Nanobody variants against a C4-type zinc ribbon domain-containing protein

The target was a C4-type zinc ribbon domain-containing protein from the FCB group.

Target sequence: MNKVMEKLISLHDLDVMISDLANKDISRQEKKLGLYPEAAVAELRKMRDQLASTIDRKHRDMYDRLAGHYGNAVVPVVNQRCSGCLTQLPTAFFASPDRNDQVVTCPSCGRFIYWCD

Starting nanobody, numbered sequentially like the target: QLQLVESGGGLVQAGGSMRLSCAASGFFFISSMGWHRQAPGKQRELVAKIYLGGTYYDDSVKGRFTISRDNTKNTVYLQMNSLKVEDTAVYYCAAKAMFAMRRFDYWGQGTQVTVSS

This is the structural model for those sequences.
Amino acid sequence: MNKVMEKLISLHDLDVMISDLANKDISRQEKKLGLYPEAAVAELRKMRDQLASTIDRKHRDMYDRLAGHYGNAVVPVVNQRCSGCLTQLPTAFFASPDRNDQVVTCPSCGRFIYWCD
Amino acid sequence: QLQLVESGGGLVQAGGSMRLSCAASGFFFISSMGWHRQAPGKQRELVAKIYLGGTYYDDSVKGRFTISRDNTKNTVYLQMNSLKVEDTAVYYCAAKAMFAMRRFDYWGQGTQVTVSS
């Protein structure tokens, strides 16, 4: 998989985890394991900022704009559709066996897209 | 993808100390790292774990073992003090990683710790 794409996916993963912990009670299981919401959120934000600093400005600005506008910037392709906007992707997107080797965006909504195995 | 490399095991006299290291290589978010041990004829058991914002220790090692993390090297350490013969086991580094909202468990090869009386 393209290294910039990996970082964008990981940045999205971190943003989801931060949002989940910041807006919800920590599960009883996490409390038994010694996790605390504020400390965990602070550490996740530090990791998020460190990761973001390794992404070039162009892709980081695109990510921030998309996340601000849609609430997410990076989504999987599901059933030949962008799972963000549900628009069917052109057939050219399915002809390449190395489709995850480049940074790819949805032609309809502009979100970053990737294929799961 | 993610590789865990353990080091620091060996033979030590009862009452002695030993430090285990586990280095993670690869670019993935690691939500937790820790140590499990398996004594001959026994099941593998969790010894110590470092989470975002917290740590866990098994009751049998509390006050004697200390887990720590060096994020600059992506390395976890287990400082083992006041070692007992009962601490004799193969010690395995373990990590939980996340990528594309999927969770993965990784294990090291194991390192032998032998405590002689």

Every structure was modelled and every verdict on binding was a prediction drawn from the modelled interface; nothing was measured.

Round 1. F27D, L52I and M98N vs. the starting design: predicted weaker. In the starting binder, F27 in CDR1 had rested against target K7, L52 in CDR2 against target E43, L44 and M47, and M98 in CDR3 against target M17. The variant could not be placed reliably on the target. Making two hydrophobic contact residues polar may have cost packing, as may the different branching of isoleucine, but the effects could not be separated. The starting design was kept.

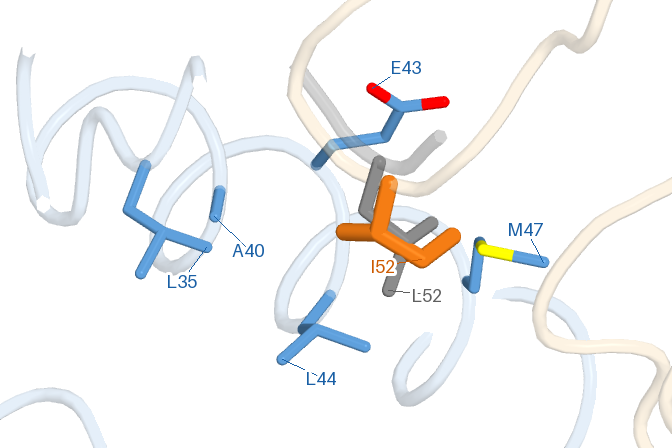
Binder change L52I near target L35, A40, E43, L44 and M47, with the old side chain gray, the new one orange and target residues blue. Dashes in these pictures mark polar contacts in a single prediction; some don't hold up in repeat predictions, and the text doesn't count them.

Round 2. In the model, F28L, F29V and I30W rendered the binder stickier toward the target than the starting design. Within CDR1, F29 had reached target L14, M17, L44 and M47, whereas the smaller V29 lay against target S10 and L14. Binder F28 and I30 had made no lasting contact, and their replacements grazed target S10 and M47, respectively. Binder N71 gained a backbone hydrogen bond to target Q50, and binder F27 left target K7. This suggested that the loop had settled differently, though no single change could be credited. All three were carried forward.

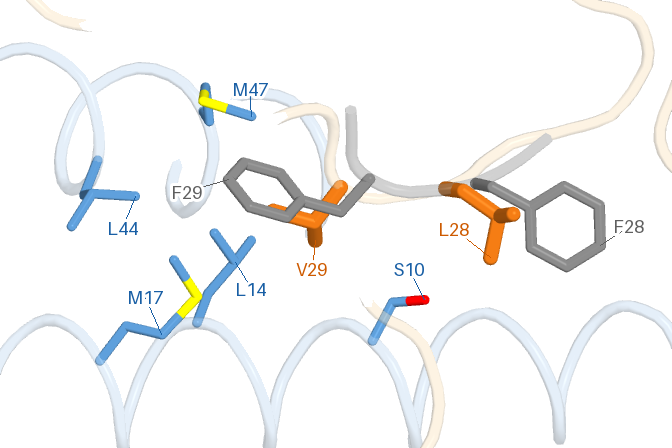
Binder changes F29V and F28L with target S10, L14, M17, L44 and M47.

Round 3. Carrying L28H, L52Y and R102L, the nanobody was predicted to be a far weaker binder than the best design so far. Binder L28 and R102 had only brushed target S10 and C116, respectively, while L52 had sat against target A40 and L44. No dependable pose emerged. Tyrosine may have been too bulky for that helix surface, although either accompanying change could have contributed. None was kept.

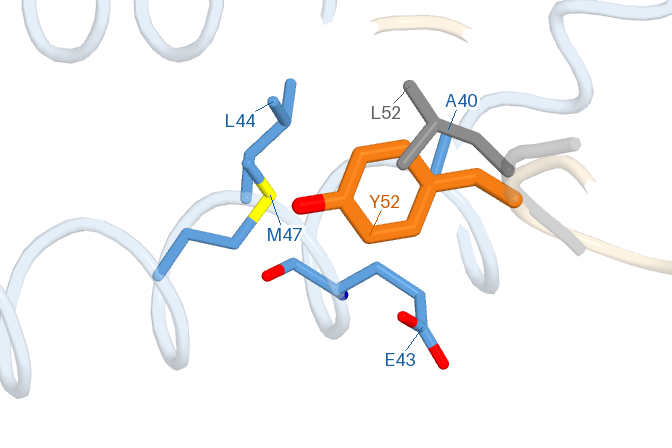
Binder change L52Y, laid onto the earlier design's pose, with target A40, E43, L44 and M47.

Round 4. A100M vs. the best design so far: predicted much weaker. Binder A100, in CDR3, had made a backbone hydrogen bond to target D13 and packed against target Y114. With methionine there, the model found no convincing placement. The likely reading was that a long side chain could not fit where the backbone approached the target so closely. Alanine stayed.

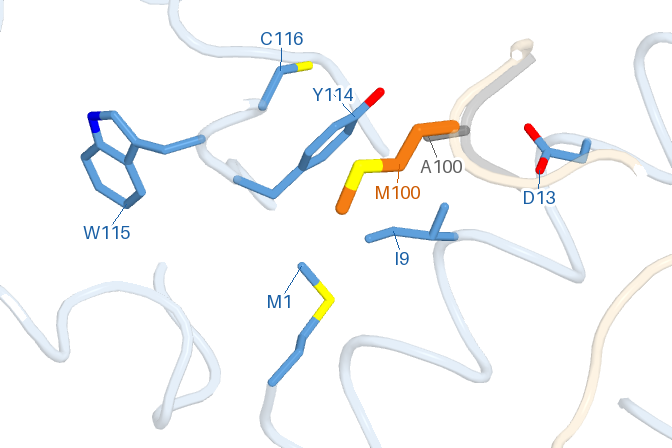
Binder change A100M with target M1, I9, D13, Y114, W115 and C116.

Round 5. As modelled, Y51H left the binder about as sticky toward the target as the best design so far. Binder Y51, in CDR2, had held no consistent contact in that design, and H51 only skimmed L33 in a target loop. Exchanging one polar aromatic ring for another at the edge of the interface apparently mattered little. The change was not carried forward.

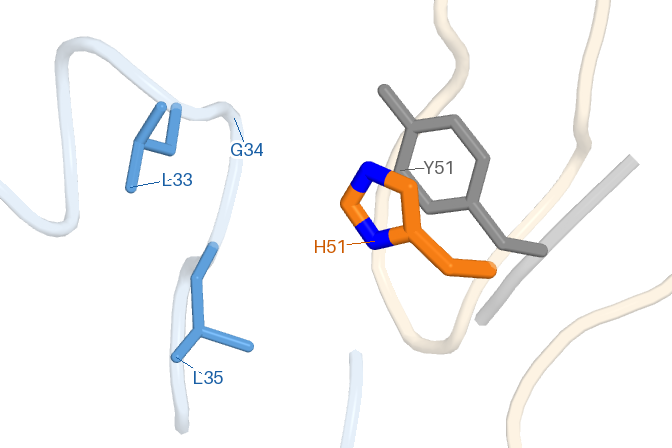
Binder change Y51H beside target L33, G34 and L35.

Round 6. With G53H, the nanobody was expected to bind more weakly than the best design so far. Binder G53, in CDR2, had lightly touched target A39 and E43, and the variant's position on the target was uncertain. Glycine takes up little room and allows backbone angles that other residues disfavor, so histidine may have crowded the target helix or distorted the binder loop. Glycine was retained.

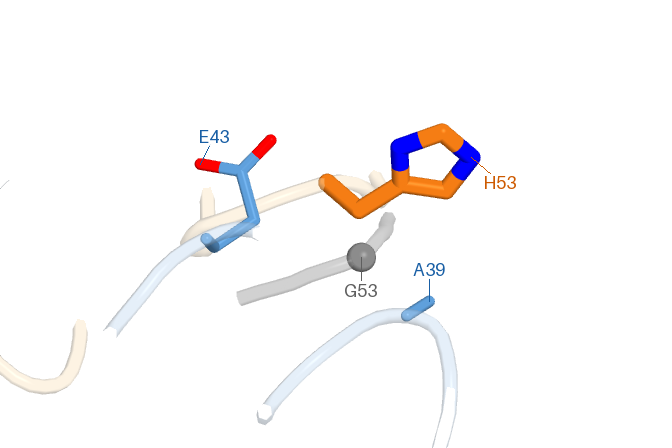
Binder change G53H, superimposed on the earlier design's pose, with target A39 and E43.

Round 7. M101R vs. the best design so far: predicted stronger. In CDR3, R101 preserved the backbone hydrogen bond to target D13 and the packing against target V16, but no longer packed against D13 as methionine had. Elsewhere, binder W30 settled onto target M47. A positive charge near the acidic D13 may have helped, but no salt bridge was seen, and the local contacts did not clearly explain the gain. M101R was carried forward.

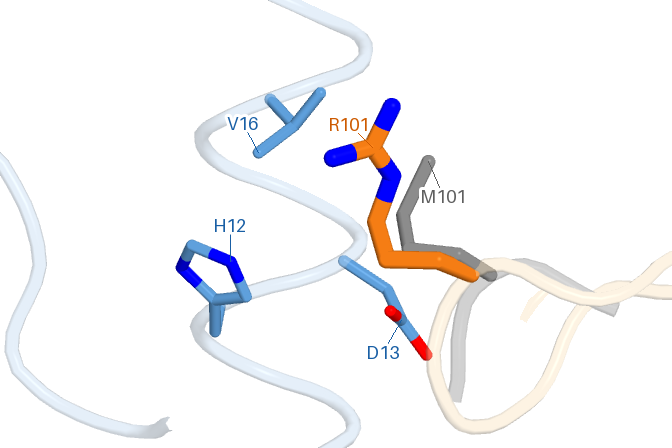
Binder change M101R with target H12, D13 and V16.

Round 8. In the prediction, V29F, L52S and M98K made the binder far less sticky toward the target than the best design so far. Binder V29 had lain against target S10 and L14, L52 against target A40 and L44, and M98 against target D13 and M17. The variant gave no trustworthy pose. Serine and lysine probably suited these largely nonpolar contacts poorly, while the effect of restoring F29 could not be judged apart from them. All three were dropped.

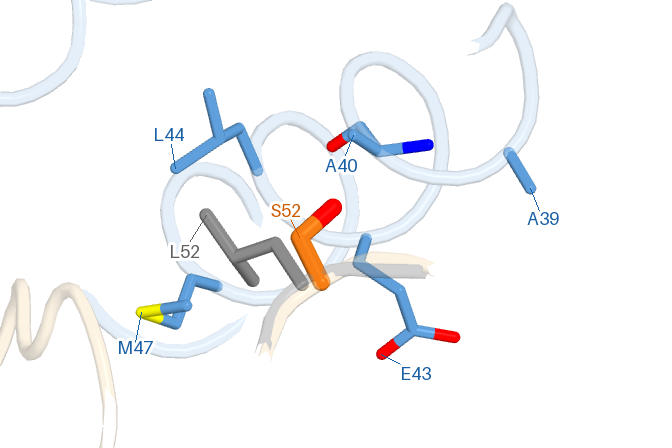
Binder change L52S, laid onto the earlier design's pose, with target A39, A40, E43, L44 and M47.

Round 9. Carrying F99Y, the nanobody was predicted to bind much more weakly than the best design so far. Binder F99, in CDR3, had nestled among M1, E6 and I9 at the target's N-terminal end. One added hydroxyl left the complex without a reliable arrangement. The tip of the ring may have had neither room nor a hydrogen-bonding partner for that group. Phenylalanine stayed.

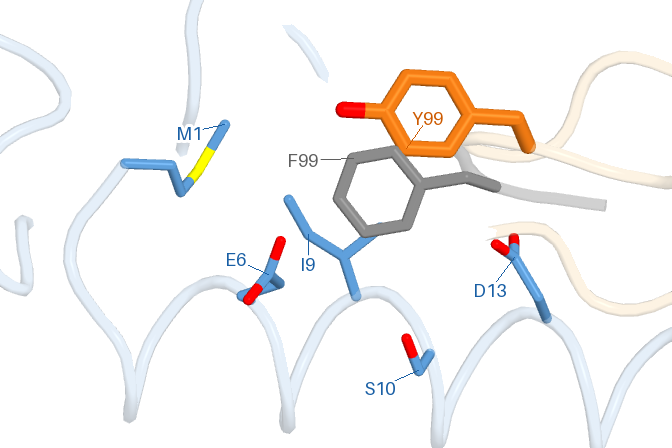
Binder change F99Y with target M1, E6, I9, S10 and D13.

Round 10. L52W, A100R and R101F vs. the best design so far: predicted far weaker. Binder L52 had contacted target A40 and L44. Binder A100 and R101 had both made backbone hydrogen bonds to target D13, while leaning on target Y114 and V16, respectively. The new contacts could not be established. A long side chain at binder position 100 was a plausible cause, given round 4, but the two new aromatic rings could also have interfered. The changes were discarded.

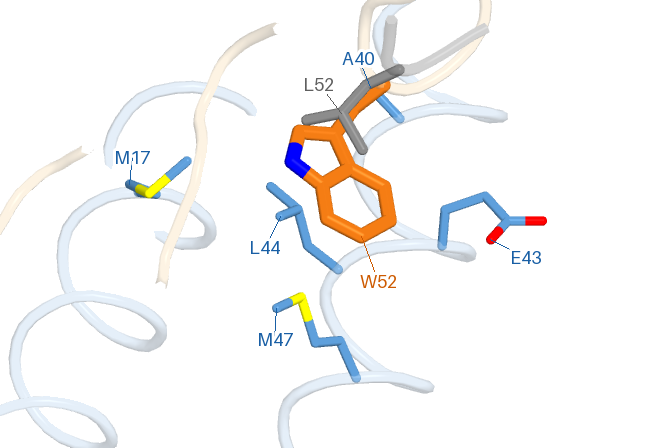
Binder change L52W with target M17, A40, E43, L44 and M47.

Round 11. F27M, W30L and A100H rendered the modelled binder much less sticky toward the target than the best design so far. Binder F27 had by then rested on target L14 and L51, W30 on target M47, and A100 on target Y114, alongside its backbone bond to D13. The variant had no well-defined pose. Crowding at binder position 100 again fitted the result, although lost aromatic packing in CDR1 could not be excluded. Nothing was carried forward.

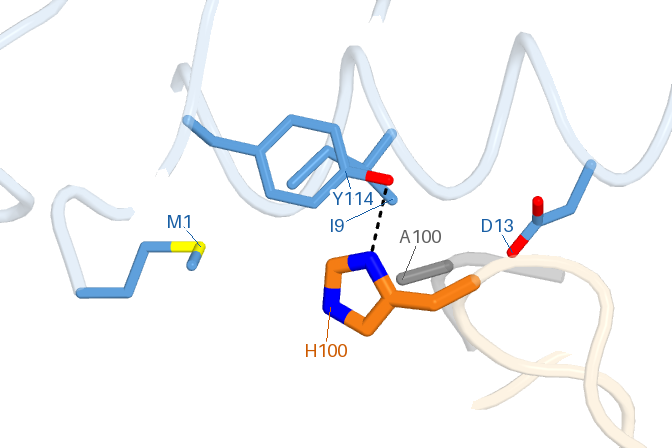
Binder change A100H with target M1, I9, D13 and Y114.

Round 12. With R102Y, the nanobody was expected to be a far weaker binder than the best design so far. Binder R102, in CDR3, had packed against C116 near the target's C-terminus, and the tyrosine variant could not be positioned with confidence. That contact alone did not explain so large a loss, though arginine's charge or flexibility may have mattered. Arginine was retained.

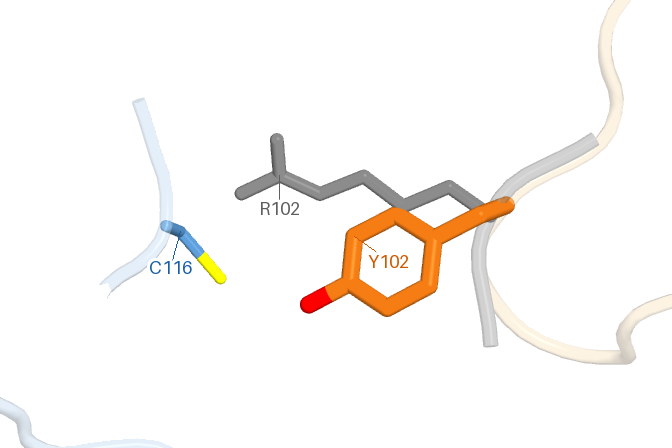
Binder change R102Y, superimposed on the earlier design's pose, with target C116.

Round 13. M98Y vs. the best design so far: predicted weaker. Binder M98 had lain across both D13 and M17, one turn apart on a target helix. Y98 still met M17 but no longer packed against D13. A flexible methionine probably followed this surface better than a rigid ring could. The change was set aside.

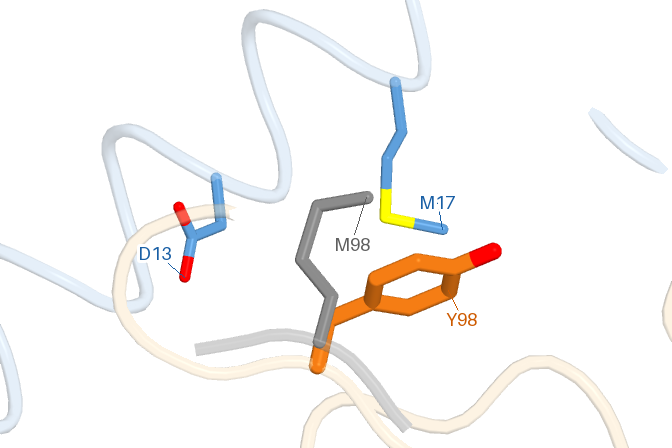
Binder change M98Y with target D13 and M17.

Round 14. In the model, S31L made the binder far stickier toward the target than the best design so far. Binder S31, in CDR1, had made no persistent contact, whereas L31 reached target M17, plausibly covering more of that hydrophobic side chain. The rest of the loop adjusted: binder L28 gained packing against target E6, K7 and S10, while binder F27, V29 and W30 lost theirs against target L51, S10 and M47, respectively. The benefit may have come from both the new contact and this shift. S31L was carried forward.

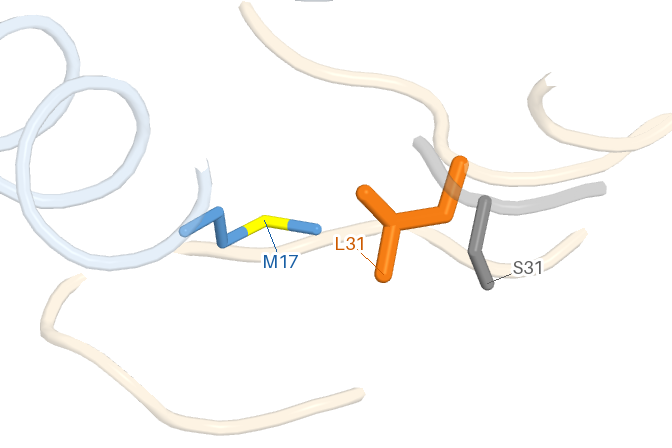
Binder change S31L with target M17.

Round 15. Carrying W30Y, G53L and A100S, the nanobody was predicted to bind far more weakly than the best design so far. Binder Y30 only grazed target M47, as W30 had. Binder L53 met target A40 but lacked glycine's backbone hydrogen bond to target E43. Binder S100 kept alanine's contacts and added a hydrogen bond to target Y114. Elsewhere, binder L52 gained packing against target E43, and binder L28 lost it against target E6. The missing backbone bond or the cost of burying a hydroxyl may have outweighed the additions, but neither was isolated. All three were dropped.

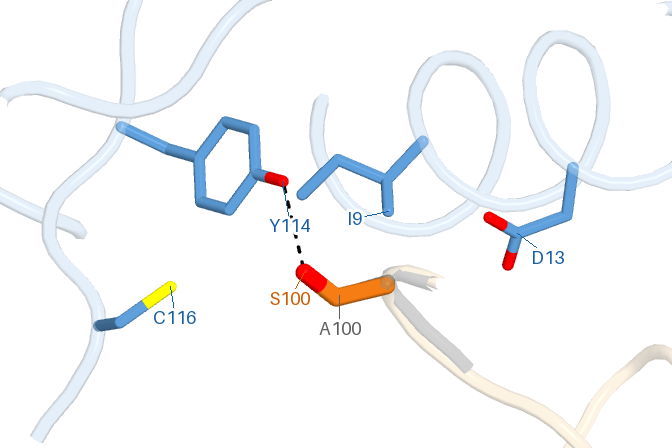
Binder change A100S with target I9, D13, Y114 and C116.

Round 16. L52V, F99L and R101M vs. the best design so far: predicted much weaker. Binder V52 contacted target L35 and E43 as well as A40 and L44. Binder L99 held on to target I9 but lost M1 and E6. Binder M101 kept the backbone bond to target D13 and added packing against D13 and V16. Leucine's shorter reach at position 99 and the reversal of round 7 were plausible causes, which the extra contacts did not offset. None of the changes was kept.

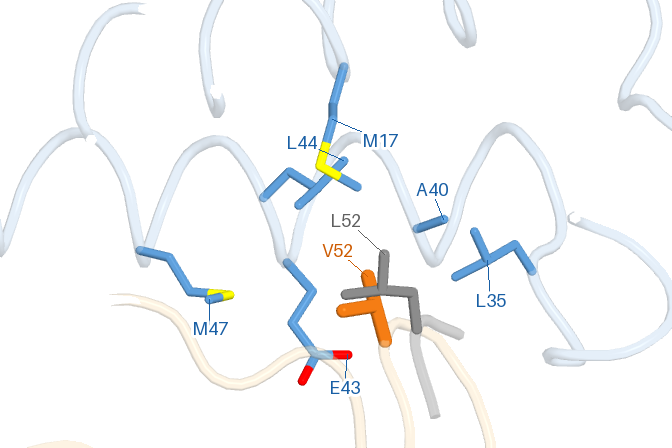
Binder change L52V with target M17, L35, A40, E43, L44 and M47.

The highest-ranked design was the one from round 14, carrying F28L, F29V, I30W, S31L and M101R. It was predicted to bind far more strongly than the starting design, and its interface was modelled with confidence.

Final sequence: QLQLVESGGGLVQAGGSMRLSCAASGFLVWLSMGWHRQAPGKQRELVAKIYLGGTYYDDSVKGRFTISRDNTKNTVYLQMNSLKVEDTAVYYCAAKAMFARRRFDYWGQGTQVTVSS

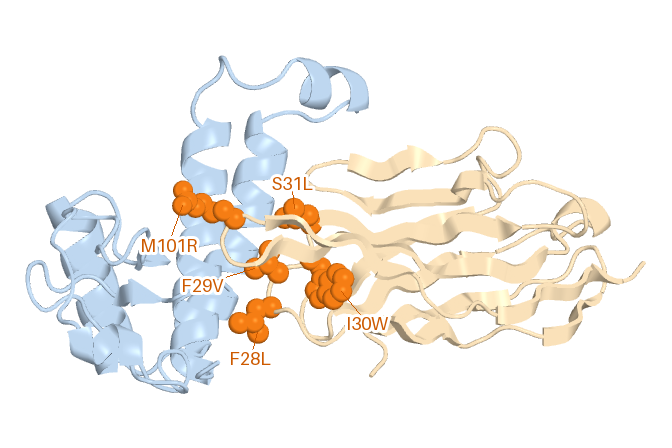
The whole final complex, with the target pale blue, the binder pale orange and the side chains that differ from the start as orange spheres.

Overall, the predictions favored a binder that combined hydrophobic packing on the target's helices with backbone hydrogen bonds to its acidic residues. In CDR1, they favored aliphatic side chains: L31 on target M17, V29 on target L14, and L28 along target E6, K7 and S10. Of these, only L31 was tested alone. In CDR2, they favored leucine at 52 against target A40 and L44, and glycine at 53 with its backbone bonded to target E43. Binder Y51 ended up touching target L35 and bonding to the backbone of target L33, although histidine had scored about the same there earlier.

In CDR3, the predictions favored flexible M98 across target D13 and M17, F99 among target M1, E6 and I9, a small A100 against target Y114, and arginine at 101 and 102, with the backbone at 100 and 101 bonded to target D13. Single changes argued for avoiding bulk at binder positions 53 and 100, and tyrosine at 98, 99 and 102. Every replacement of binder L52 also came with weaker predicted binding, though always alongside other changes.